Client: My target is SarR, a bacterial helix-turn-helix transcriptional regulator: MSKINDINDLVNATFQVKKFFRDTKKKFNLNYEEIYILNHILRSESNEISSKEIAKCSEFKPYYLTKALQKLKDLKLLSKKRSLQDERTVIVYVTDTQKANIQKLISELEEYIKN

My starting design is an antibody Fv: VH: QVQLVQSGAEVKKPGSSVKVSCKASGGSINKGIIGWVRQAPGQGLEWVGSVYAKYDEINYARKFQGRVTITADKSSNIAYMELTSLRFEDTAVYYCARNPIMTTSGGRQILLQGFAVWGQGTTVTVSS VL: QSALTQPPSASGSPGQSVTISCTGTYNDPGRLLIFSWYQQHAGKVPKLMIFEVNRRPSGVPDRFSGSKSGNTASLTVSGLQAEDEADYYCSSYDVFSQITVFGGGTKLTVL

How does it sit?

Consultant: All structures and binding outcomes here are computed, not measured. H: and L: mark the binder's heavy and light chains, each numbered sequentially, and target residues have no prefix.

CDR-H2 gathers around target T95, D96 and T97, with H:K54 forming a salt bridge to D96. The light chain hydrogen-bonds to N101, pairs with the charge of K104, and covers a hydrophobic patch formed by F28, L77 and L105.

Client: Round one combines L:E52L and L:Y93F. The glutamate makes a salt bridge to K104, and the tyrosine lies against N101 and hydrogen-bonds to it. Do these replacements affect binding at all?

Consultant: Yes, they are predicted to weaken it greatly, and no reliable pose emerges. Leucine lacks the charge and phenylalanine the hydroxyl, so either loss could be responsible. The starting design remains the parent sequence.

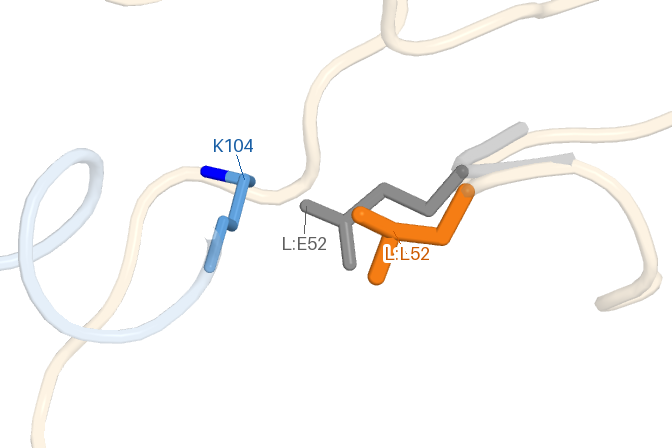
L:E52L is overlaid on the earlier pose near target K104, with the old side chain gray, the new one orange and the target blue. In every panel, a dashed line is a polar contact in that particular model; the text counts only contacts that most of the models share.

Client: Round two is L:R31H, in CDR-L1, where the arginine only grazes K27 and F28. Should we expect the binder to improve?

Consultant: Yes, improvement is expected, and this becomes the parent sequence. The histidine just brushes F28, while nearby L:P29 gains contact with N29. The loop may settle differently, but the histidine's own contacts don't explain the gain.

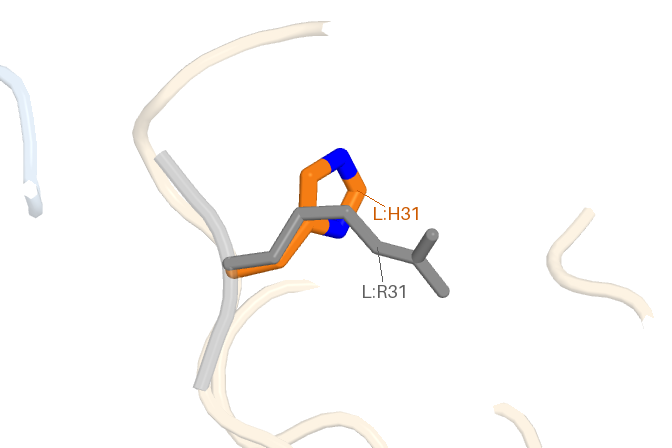
L:R31H is shown with no target residue close enough to draw.

Client: In round three, H:E57D changes a CDR-H2 glutamate that hydrogen-bonds to T95 and T97 and rests on T97. With that difference alone, would binding stay the same?

Consultant: No, predicted binding decreases, so the glutamate stays. Aspartate makes no lasting target contact. It has the same charge but is one carbon shorter, which suggests that reach matters here.

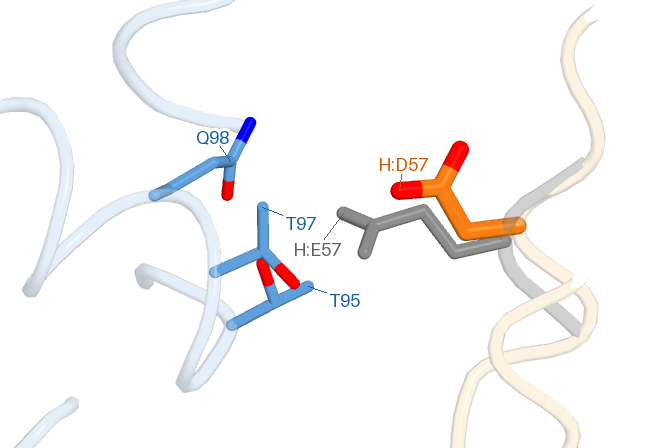
H:E57D is shown with target T95, T97 and Q98.

Client: Round four is L:F96R, in CDR-L3, where the ring nestles against F28, L75, L77 and L105. Is it likely to strengthen binding?

Consultant: No, it is predicted to weaken binding severely, and is dropped. The variant has no dependable placement, probably because a charged side chain is costly to bury among hydrophobic residues.

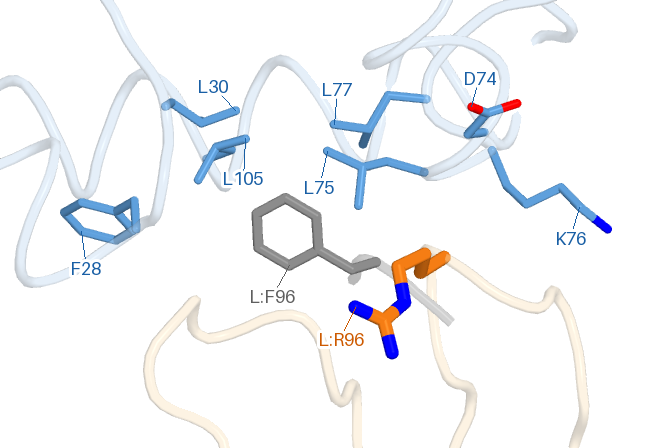
L:F96R is shown amid target residues including F28, L75, L77 and L105.

Client: Round five pairs H:Y55E with L:Q98R. The tyrosine lies on T95 and D96, hydrogen-bonding to D96's side chain and backbone. The glutamine skims target K76, T97, Q98 and N101. Would the pair disrupt binding?

Consultant: No, it enhances predicted binding, and both replacements enter the parent sequence. H:E55 still lies on T95 and D96 and bonds to the backbones of D96 and T97, despite D96's like charge. L:R98 bonds to the K76 backbone and leans on T97.

Elsewhere, the H:L111 backbone bonds to K104 and framework residue L:K68 forms a salt bridge with E108, while H:E57 loses its T95 bond and L:F96 leaves L75. The new polar contacts may outweigh those losses, but neither replacement can take sole credit.

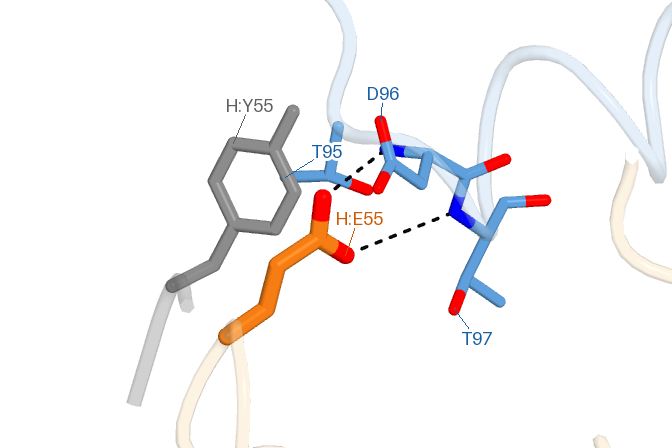
H:Y55E is shown with target T95, D96 and T97.

Client: Round six combines L:I34G and L:R98Q. The CDR-L1 isoleucine rests against K104, and the arginine holds K76 and T97. Does this do anything to binding?

Consultant: Yes, it sharply weakens modelled binding, so neither is kept. Glycine has no stable contact, and glutamine only brushes K76 and N101. L:P29 now meets K27, and L:L33 meets K104 and L105, but L:L32 leaves L105. The bonds from H:E55 to T97 and H:L111 to K104 also go. A loosened CDR-L1, the missing arginine or both could be the cause.

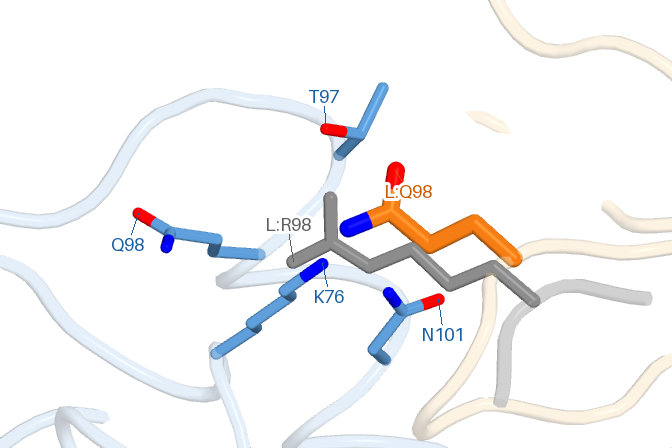
L:R98Q is shown with target K76, T97, Q98 and N101.

Client: Round seven brings H:Y52D and L:V95I. The tyrosine touches and hydrogen-bonds to D96. The CDR-L3 valine touches N101 and K104, with its backbone bonded to N101. Should we expect improvement?

Consultant: No, expect a decline, leaving the parent sequence unchanged. H:D52 bonds to T97 instead, and H:E55 loses its hold on D96. L:I95 keeps its N101 contacts but trades K104 for L105. New contacts from H:I101 to D96, H:Q113 to N101 and L:E52 to K104 apparently don't compensate. Another acid near D96 may be unfavorable, though the bulkier isoleucine could also contribute.

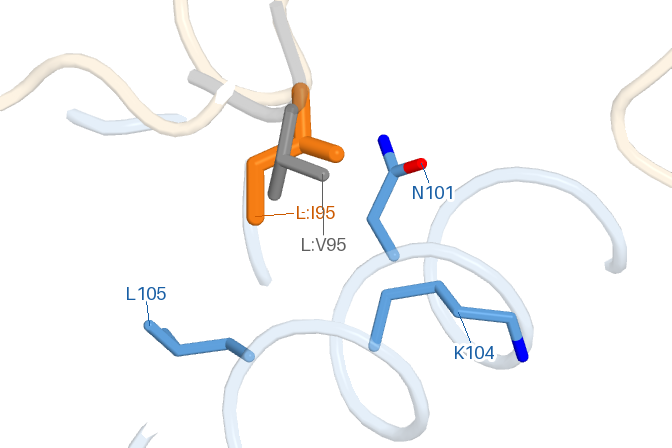
L:V95I is shown with target N101, K104 and L105.

Client: Round eight has H:Y52G, removing that same tyrosine from D96, and L:L32Q, changing a leucine that lies against F28, L105 and E108. If only these differed, would binding hold steady?

Consultant: No, computed binding falls steeply, with no convincing pose, and both are discarded. Glycine gives up the ring and its hydrogen bond, while glutamine brings a polar amide to a largely hydrophobic patch. Either could explain it.

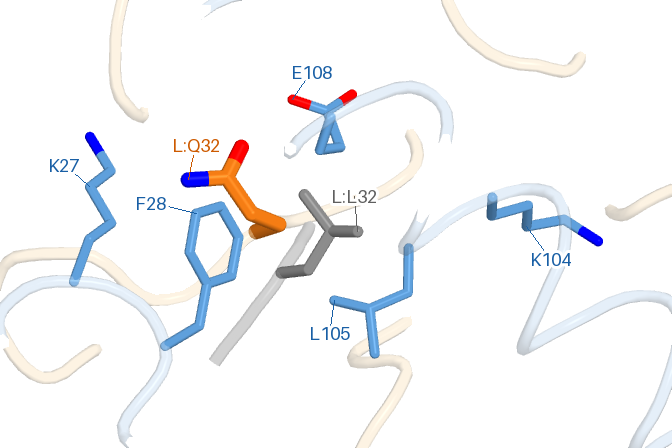
L:L32Q is shown with target K27, F28, K104, L105 and E108.

Client: Round nine is L:Y93S alone, at the CDR-L3 tyrosine that touches and hydrogen-bonds to N101. Is stronger binding likely?

Consultant: No, much weaker binding is predicted, so the tyrosine stays. The complex cannot be modelled with confidence. Serine retains a hydroxyl, but presumably cannot carry it as far as N101 or fill the ring's space.

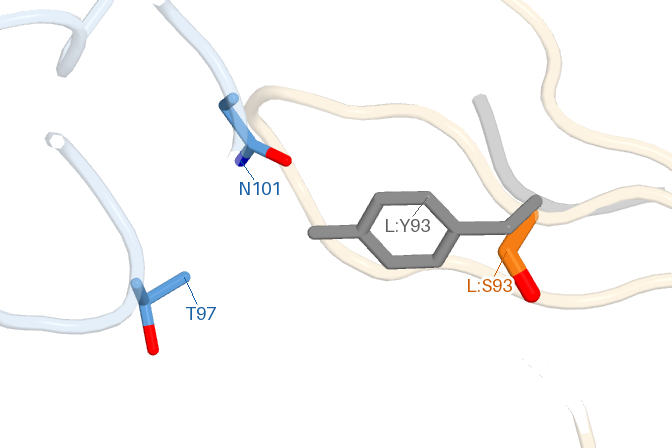
L:Y93S is overlaid on the earlier pose near target T97 and N101.

Client: Round ten joins L:H31S and L:V95N. The histidine lightly contacts K27 and F28, and the valine sits against N101 and K104, bonding to N101 through its backbone. Would these disrupt binding?

Consultant: Yes, predicted binding is badly disrupted, and neither carries forward. There is no trustworthy pose to inspect. Asparagine could offer the same backbone bond, so valine's nonpolar shape may matter, but the histidine's loss cannot be separated from it.

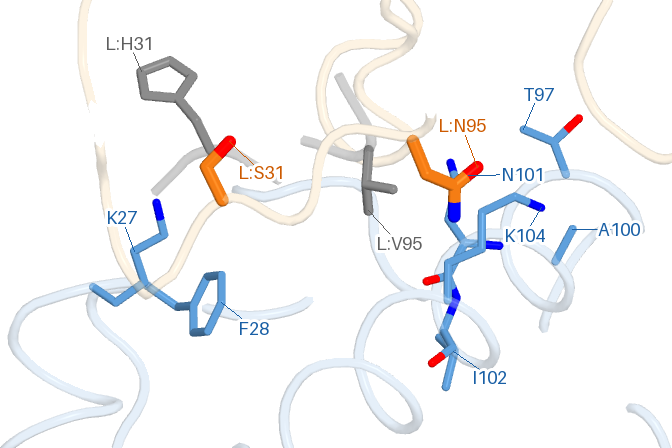
L:V95N and L:H31S are overlaid on the earlier pose, with target residues including K27, F28, N101 and K104.

Client: Round eleven makes L:P29V and L:G30I in CDR-L1. The proline skims K26 through N29, and the glycine shares a backbone-to-backbone hydrogen bond with K27. Is there any effect on binding?

Consultant: Yes, binding is predicted to strengthen, and both join the parent sequence. L:V29 has no persistent contact, while L:I30 gives up the K27 bond and settles against F28. Fuller cover of that ring may help, as might freeing the loop from proline.

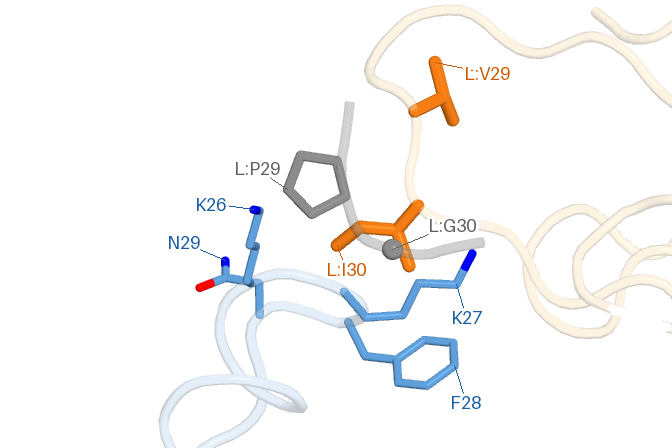
L:G30I and L:P29V are shown with target K26, K27, F28 and N29.

Client: Round twelve is H:E55D. The glutamate rests on T95 and D96, near the latter's negative charge, and bonds to the D96 and T97 backbones. Should the binder improve?

Consultant: No, expect no meaningful change, and the parent sequence keeps glutamate. Aspartate retains the D96 backbone bond and the nearby like charge. It loses the packing and the T97 bond, which suggests those add little here.

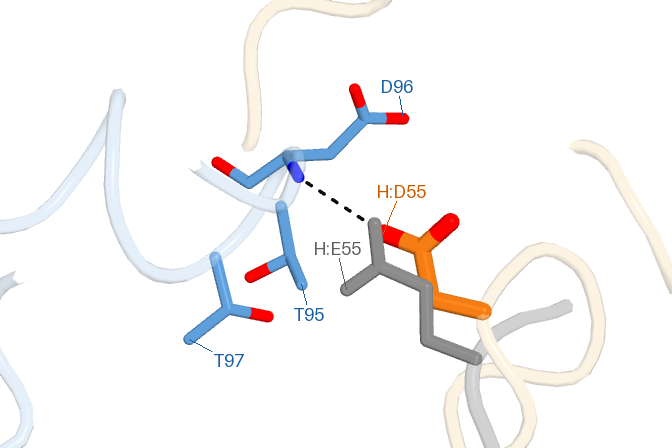
H:E55D is shown with target T95, D96 and T97.

Client: Round thirteen combines H:E55S, at that same glutamate, with L:R98K, at the arginine that bonds to K76's backbone and leans on T97. With nothing else altered, would binding remain the same?

Consultant: No, predicted binding drops greatly, and neither is adopted. Serine only touches T95. Lysine keeps the K76 bond but loses T97, while H:Q113 gains contact with K104. Losing the D96 backbone bond, arginine's broad, flat end group, or both may account for the drop.

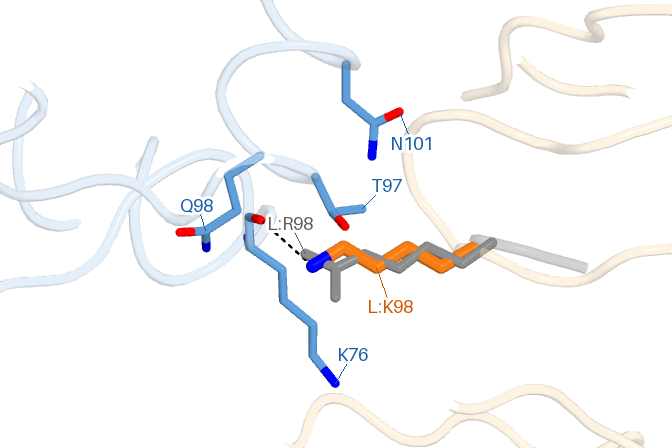
L:R98K is shown with target K76, T97, Q98 and N101.

Client: Round fourteen pairs H:E55P with H:R108D. The glutamate holds the D96 and T97 backbones, and the CDR-H3 arginine sits near K99, another positive charge. Is this likely to strengthen binding?

Consultant: No, far weaker binding is expected, with no credible pose, so the parent sequence stands. Aspartate might seem to suit K99, but proline's side chain cannot hydrogen-bond and may distort CDR-H2. The charge reversal's own effect remains unknown.

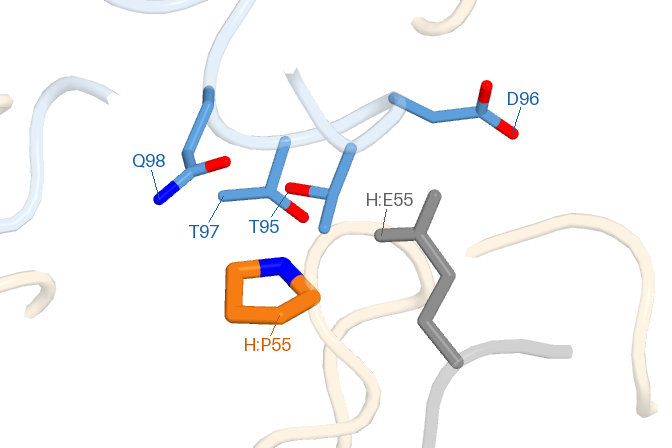
H:E55P is overlaid on the earlier pose near target T95, D96, T97 and Q98.

Client: Which design comes out best overall?

Consultant: The one from round eleven, carrying H:Y55E, L:P29V, L:G30I, L:R31H and L:Q98R. It has a confidently modelled interface and is predicted to bind far better than the start: VH: QVQLVQSGAEVKKPGSSVKVSCKASGGSINKGIIGWVRQAPGQGLEWVGSVYAKEDEINYARKFQGRVTITADKSSNIAYMELTSLRFEDTAVYYCARNPIMTTSGGRQILLQGFAVWGQGTTVTVSS VL: QSALTQPPSASGSPGQSVTISCTGTYNDVIHLLIFSWYQQHAGKVPKLMIFEVNRRPSGVPDRFSGSKSGNTASLTVSGLQAEDEADYYCSSYDVFSRITVFGGGTKLTVL

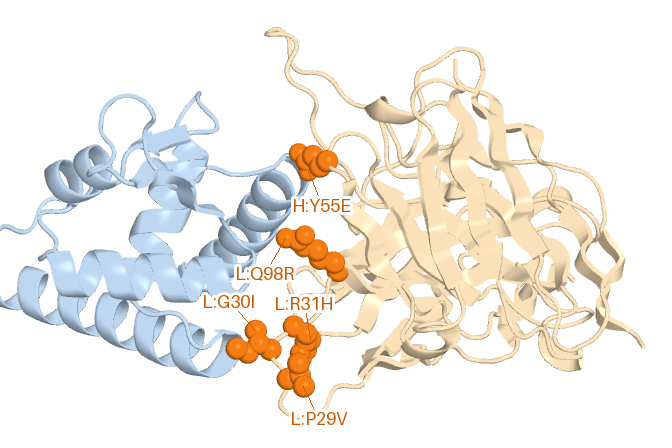
The final complex shows the target in pale blue, the binder in pale orange and the side chains changed from the start as orange spheres.

Client: So what does SarR want from a binder?

Consultant: The predictions favor hydrophobic cover over F28 and L105, supplied by L:F96 and L:L32, with L:I30 adding to it at F28. At N101 they favor the long aromatic L:Y93 and the compact L:V95, and at T97 the reach of H:E57. D96 is held by H:Y52, H:K54 and an acidic residue, long or short, at H:55. L:R98 spans K76 and T97, L:I34 rests on K104, and salt bridges link L:E52 to K104 and L:K68 to E108.

Single replacements give the clearest advice: prefer histidine to arginine at L:31, and avoid arginine at L:96, serine at L:93 and a shorter acid at H:57. Paired replacements argue less directly against glycine at H:52 or L:34, polar residues at L:32 or L:95, serine or proline at H:55, and giving up L:E52 or L:R98.